# Residue replacements in a nanobody against a DUF493 protein

The target was a bacterial DUF493 domain-containing protein.

Target sequence: MKEKPKIDYPCEWSYTIITTDSDGMMKEVENLLGGKEYILTLSKKSSKGKYTSYNLTIMVKDEEERNSYFQGLQSINLIKFLI

Starting nanobody, numbered sequentially: QVQLVESGGGSVQAGGSLRLSCAASGKTSDVKIMGWFRQAPGKEREGVAALLRVSDRTYYADSVKGRFTVSLDNAKNTVYLQMNSLKPEDTALYYCAAAVDLSTRALSPSLLDYWGQGTQVTVSA

Computed backbone of the complex, before any changes:
Amino acid sequence: MKEKPKIDYPCEWSYTIITTDSDGMMKEVENLLGGKEYILTLSKKSSKGKYTSYNLTIMVKDEEERNSYFQGLQSINLIKFLI
Amino acid sequence: QVQLVESGGGSVQAGGSLRLSCAASGKTSDVKIMGWFRQAPGKEREGVAALLRVSDRTYYADSVKGRFTVSLDNAKNTVYLQMNSLKPEDTALYYCAAAVDLSTRALSPSLLDYWGQGTQVTVSA
Repeated sequence: MKEKPKIDYPCEWSYTIITTDSDGMMKEVENLLGGKEYILTLSKKSSKGKYTSYNLTIMVKDEEERNSYFQGLQSINLIKFLI
Repeated sequence: QVQLVESGGGSVQAGGSLRLSCAASGKTSDVKIMGWFRQAPGKEREGVAALLRVSDRTYYADSVKGRFTVSLDNAKNTVYLQMNSLKPEDTALYYCAAAVDLSTRALSPSLLDYWGQGTQVTVSA
């Protein structure tokens, strides 16, 4: 039986976001996370410029908050891939 | 490359008003944050007011809340700072700044990529 890794909260957590509509995605992220402190940093563009990768960094106080942010981000249709 | 040019500084008596303007040029479509910072003689540069371009969210230093208003004219790529009820402690060199990353730490000077030359605001008692 394998024990789960233990995470020491509160901590900074990062999500990887891939989108084809950067400004739309940023607006939806701002709507979701308004009032929280976060940083959304450009990471990578595809060679054709169609896909853009961002790192969203935010402080999470516990696992429930971390999972709540992930679920909220998953509901944003403009996010094509989320990890 | 983004260039920022401030204007509108000057001298006023306490209780007066001034409006600062900052015109941005160059690759302005990359800019996600625009804001105002100030530095008084012998002090560190501090954030005054900032605005996220993708939303209506604004940020203000506690010392200016209720007195200063930041706004943006996207068509002119120009950010404004309306300063009302000015106090002598508002005397400083005011800088416009911009960033290409989106961040809620919009008043932290270290997260801004581009800076103007500054415009002087002097408030006499």

All structures and binding outcomes described here were predicted by computation rather than measured.

## 1. T104D

In this binder, T104D was predicted to reduce binding sharply. In the starting template, CDR3 residue T104 lay against target E37 and Y38 and hydrogen-bonded to the Y38 backbone. The mutant had no reliable binding pose, possibly because E37 repelled the added negative charge.

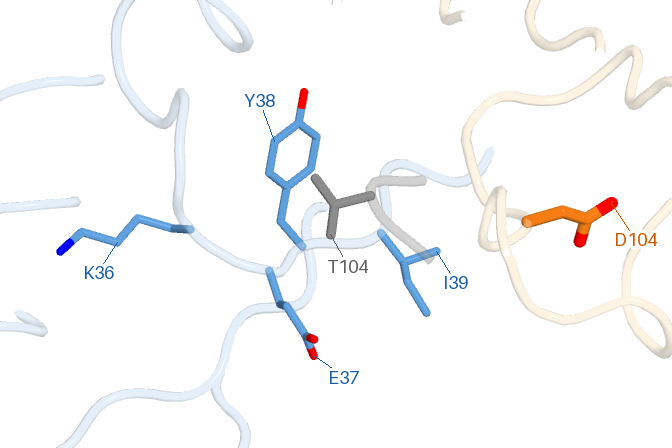
T104D beside target K36, E37, Y38 and I39, with the old side chain gray, the new one orange and target residues blue. Throughout, dashed lines are the polar contacts of just the one model drawn; the discussion ignores those that don't recur across predictions.

## 2. L52F and R57Y

The model indicated that L52F with R57Y greatly weakened the interface. In CDR2, L52 had only grazed target E30, whereas R57 had formed a salt bridge with it and contacted target G34. The mutant could not be placed confidently. Tyrosine cannot supply arginine's charge, although the bulkier F52 may also have contributed.

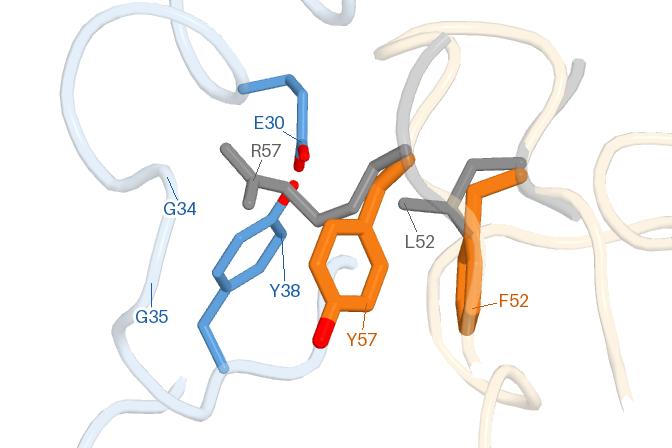
R57Y and L52F near target E30, G34, G35 and Y38.

## 3. K32R and L111M

The K32R and L111M mutant was predicted to be a better binder and became the template. In CDR1, R32 kept lysine's contact with target M26 and added a salt bridge to D23, plausibly through arginine's longer reach. In CDR3, M111 met target I39, where leucine had made no steady contact. Either replacement could have supplied the gain.

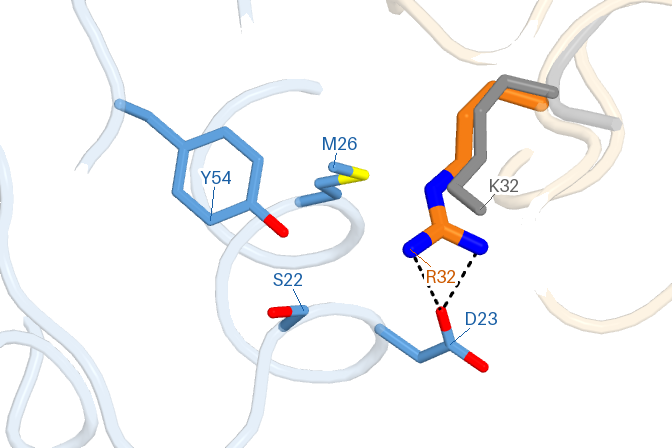
K32R beside target S22, D23, M26 and Y54.

## 4. V54N, D101N and S103L

In this binder, V54N, D101N and S103L together were predicted to cut binding severely. CDR2 residue V54 had rested on target M26. In CDR3, D101 had contacted target T41 and hydrogen-bonded to the L42 backbone, while S103 had touched target I39. No dependable pose remained. Polar asparagine may have suited M26 poorly, but the effects were not separated.

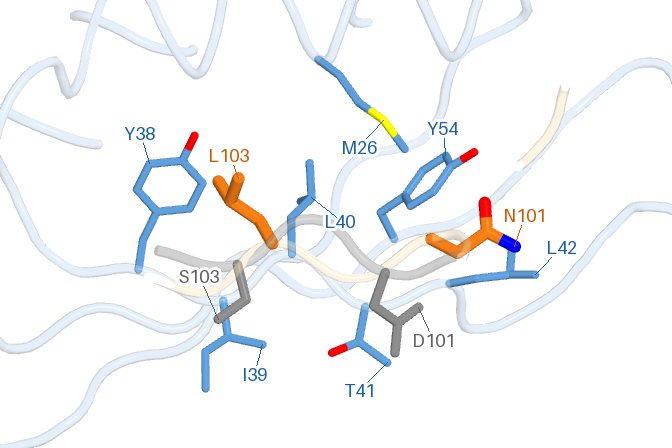
S103L and D101N near target I39, L40, T41 and L42.

## 5. K27Y and S55K

According to the model, K27Y with S55K weakened the interface. Binder position 27, in CDR1, made no steady contact before or after. In CDR2, K55 still touched target E30 but exchanged serine's hydrogen bond to it for one to N31. The added positive charge produced no new salt bridge.

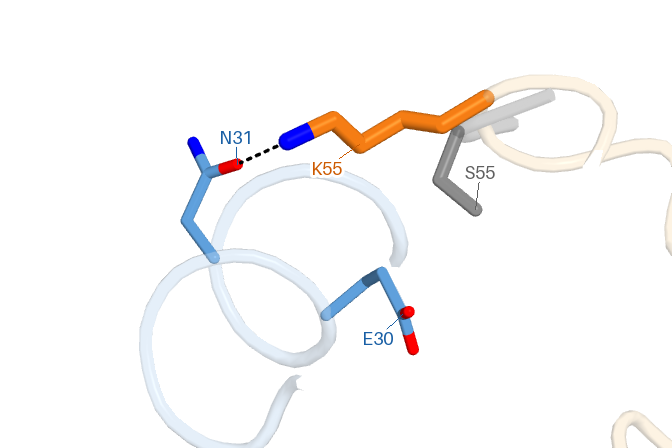
S55K beside target E30 and N31.

## 6. L52K, S55K and M111V

The mutant carrying L52K, S55K and M111V was computed to be a much worse binder, with no credible pose. In the template, L52 brushed target E30, S55 hydrogen-bonded to it, and M111 contacted target I39. Two lysines near binder R57 may have crowded CDR2 with positive charge, and valine may have been too short to reach I39.

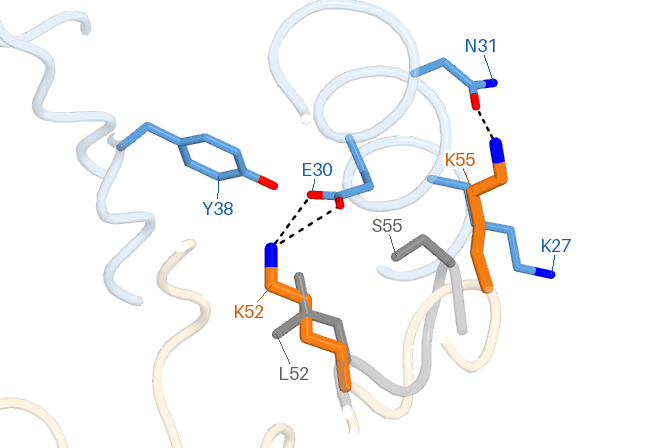
S55K and L52K near target K27, E30, N31 and Y38.

## 7. V54I and D101F

In this binder, V54I with D101F was expected to reduce binding. Binder I54 extended valine's contact with target M26 to D23 and K27. Binder F101 lay against target I39 and T41 but lacked aspartate's hydrogen bond to the L42 backbone, and binder S103 and M111 both lost contact with I39. These CDR3 losses may have outweighed the broader CDR2 packing.

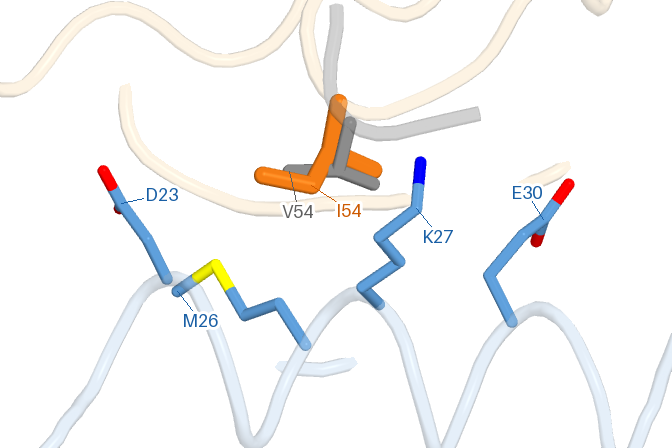
V54I beside target D23, M26, K27 and E30.

## 8. S29D, S55V and L102V

The model indicated that S29D, S55V and L102V together strengthened the interface, and this mutant became the template. Binder V55 gave up serine's hydrogen bond to target E30 but nestled against both M26 and E30. Nearby, binder V54 gained packing with target D23, and binder R57 with target E30 and G35.

In CDR3, V102 preserved leucine's contacts with target M26, Y38 and L40, including the backbone hydrogen bond to L40. CDR1 position 29 still had no steady contact. A closer fit of CDR2 to the target helix was a plausible explanation, although S55V was never tested alone.

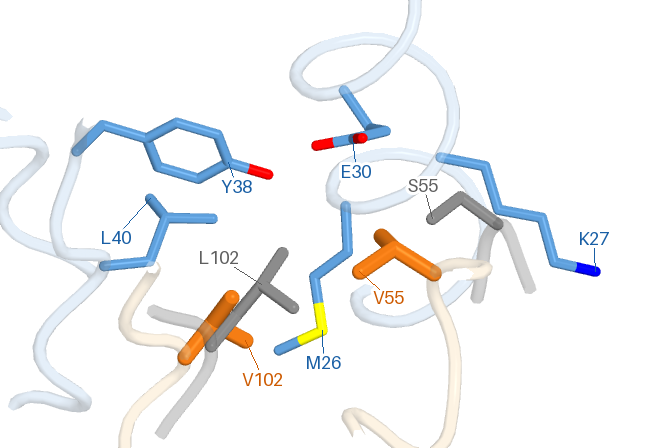
L102V and S55V near target M26, K27, E30, Y38 and L40.

## 9. R57V and T104L

R57V with T104L probably gave a much worse binder, since the prediction yielded no trustworthy pose. Template R57 had formed a salt bridge with target E30 and a hydrogen bond to the K36 backbone, while template T104 had bonded to the target's Y38 backbone. Neither nonpolar side chain could make such bonds.

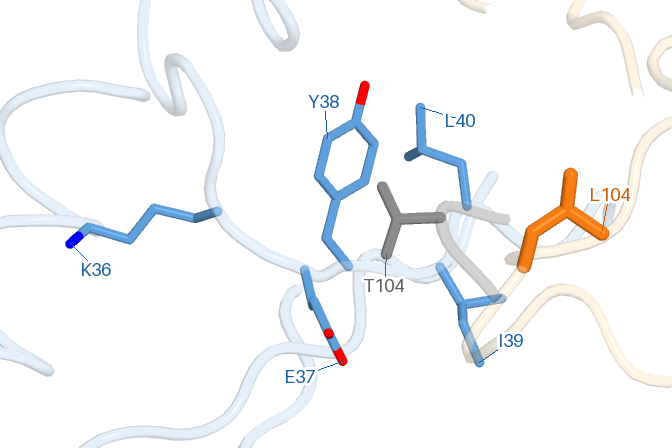
T104L beside target K36, E37, Y38, I39 and L40.

## 10. R57L and D101N

In this binder, R57L with D101N was predicted to lower binding greatly, leaving the pose unresolved. Leucine could not reproduce arginine's polar links to target E30 and K36. Asparagine might also have disturbed the hydrogen bond to target L42, so the loss could not be assigned to one replacement.

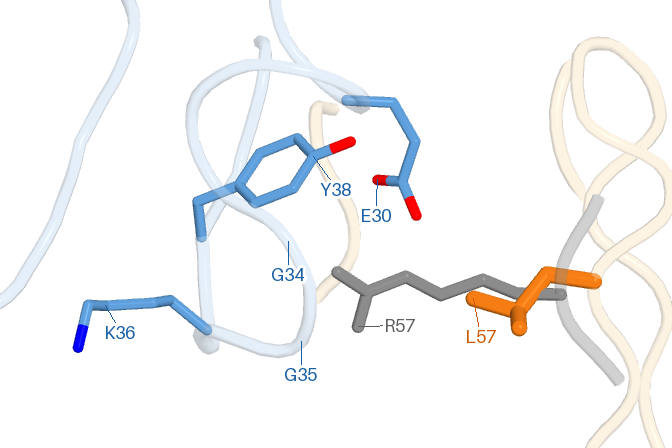
R57L near target E30, G34, G35, K36 and Y38.

## 11. V54G

According to the model, V54G weakened the interface substantially. Valine had covered target D23, M26 and K27, whereas glycine scarcely reached K27. Binder R57 also lost contact with target G35, suggesting that valine both filled space against the helix and helped position CDR2.

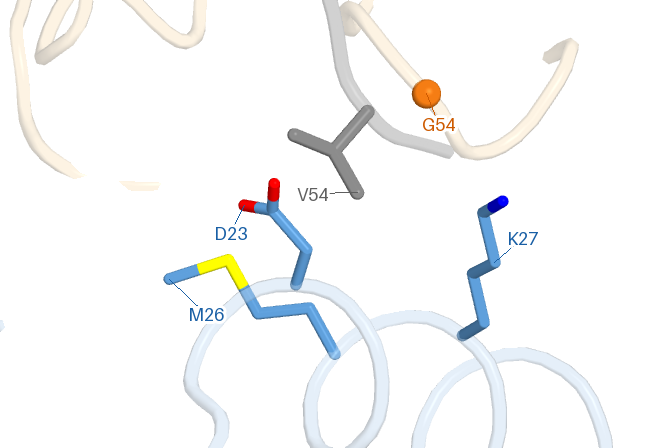
V54G beside target D23, M26 and K27.

## 12. R32S, D101F and V102Y

The R32S, D101F and V102Y mutant was predicted to be a far poorer binder and could not be positioned reliably. The replacements removed the arginine that paired with target D23 and the aspartate that bonded to target L42. Tyrosine may also have been too large for valine's site among target M26, Y38 and L40.

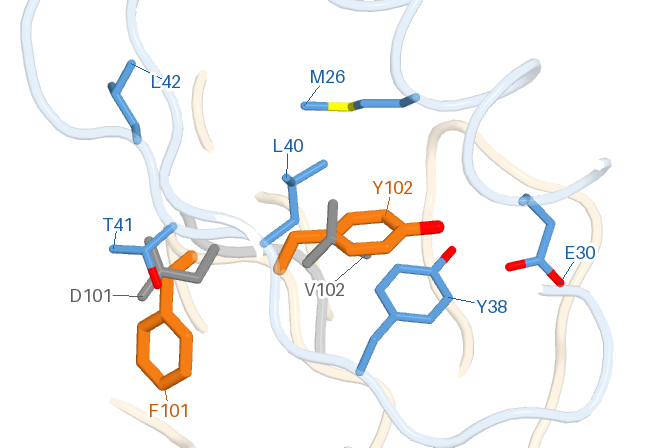
V102Y and D101F near target M26, Y38, L40, T41 and L42.

## 13. V102L

In this binder, V102L was predicted to boost binding, and the mutant became the template. The restored leucine kept the contacts with target M26 and Y38 and the backbone hydrogen bond to L40, but no longer packed against L40. The contacts did not explain the gain. The result suggested that mutant 8 had improved despite L102V.

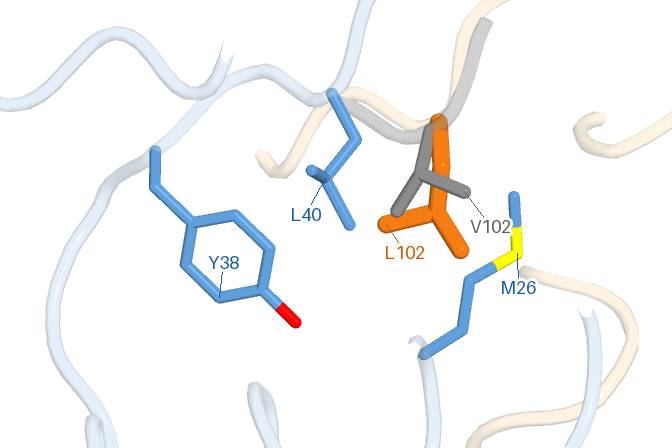
V102L beside target M26, Y38 and L40.

## 14. R57E

The model indicated that R57E severely weakened the interface, with no convincing pose remaining. Arginine had engaged target E30, G35 and the K36 backbone, and glutamate probably turned attraction to E30 into repulsion. This single replacement supported a need for arginine, consistent with mutants 2, 9 and 10.

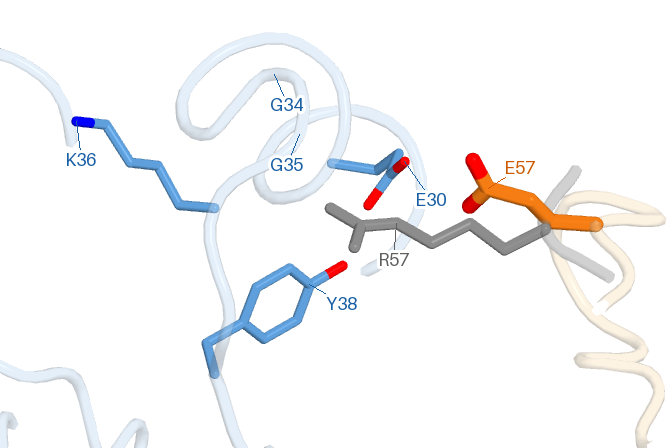
R57E near target E30, G34, G35, K36 and Y38.

## 15. R32F and T104G

R32F with T104G was computed to give a much worse binder, whose placement was uncertain. Phenylalanine could not maintain the salt bridge to target D23. Glycine removed the side chain that had met target E37 and Y38, and its flexibility may have loosened the backbone pairing with Y38.

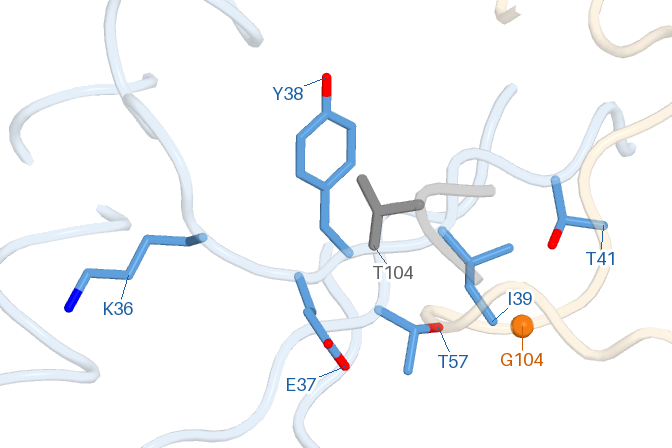
T104G beside target K36, E37, Y38 and I39.

## 16. V54W

In this binder, V54W was predicted to reduce binding drastically. Template V54 had sat against target D23 and K27, and no reliable pose emerged with tryptophan. Its large ring probably did not fit against the helix. Together with V54G, this pointed to a preference for intermediate size.

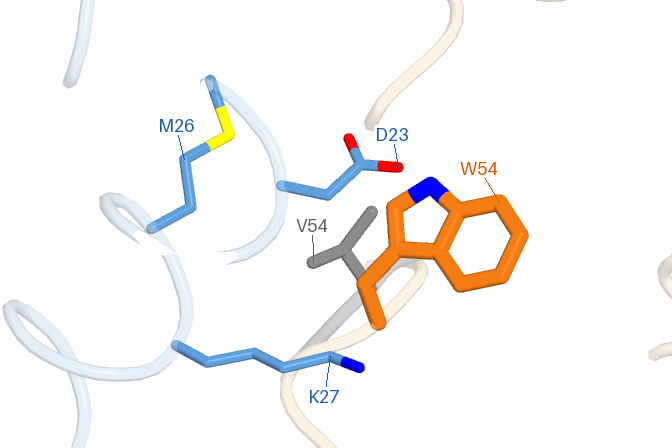
V54W beside target D23, M26 and K27.

## Final design and target preferences

Mutant 13 was the best design, carrying S29D, K32R, S55V and L111M. It was predicted to bind far better than the starting nanobody, with moderate confidence in its interface.

Final sequence: QVQLVESGGGSVQAGGSLRLSCAASGKTDDVRIMGWFRQAPGKEREGVAALLRVVDRTYYADSVKGRFTVSLDNAKNTVYLQMNSLKPEDTALYYCAAAVDLSTRALSPSMLDYWGQGTQVTVSA

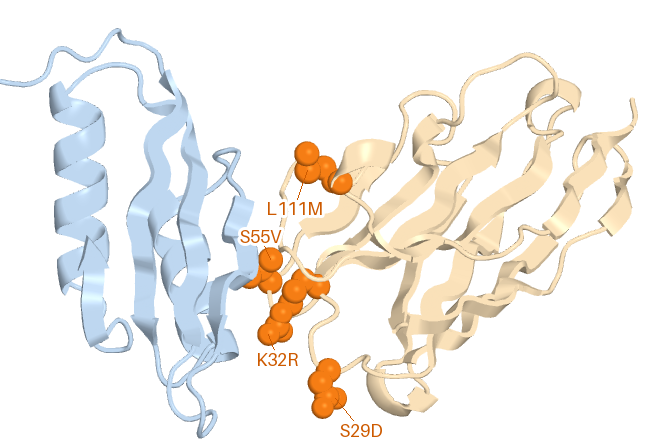
The final complex, with the target pale blue, the binder pale orange and side chains differing from the start as orange spheres.

Along the target helix, the predictions favored arginines at binder positions 32 and 57, paired with target D23 and E30, and compact nonpolar valines at binder positions 54 and 55. Along target residues 37 to 42, they favored a CDR3 that hydrogen-bonded to the backbone through D101, L102 and T104, with leucine preferred to valine against target M26 and Y38. Binder S103 touched target I39, and binder D30, never varied, formed a salt bridge with target K45. Binder D29 and M111 had no steady contact in the final interface, so their value remained uncertain.

The predictions disfavored charge reversal at binder position 57, aspartate at 104, and glycine or tryptophan at 54. Mutants that lost R32 or D101, replaced L52 or placed lysine at 55 also fared worse, although those replacements were tested only in combination with others.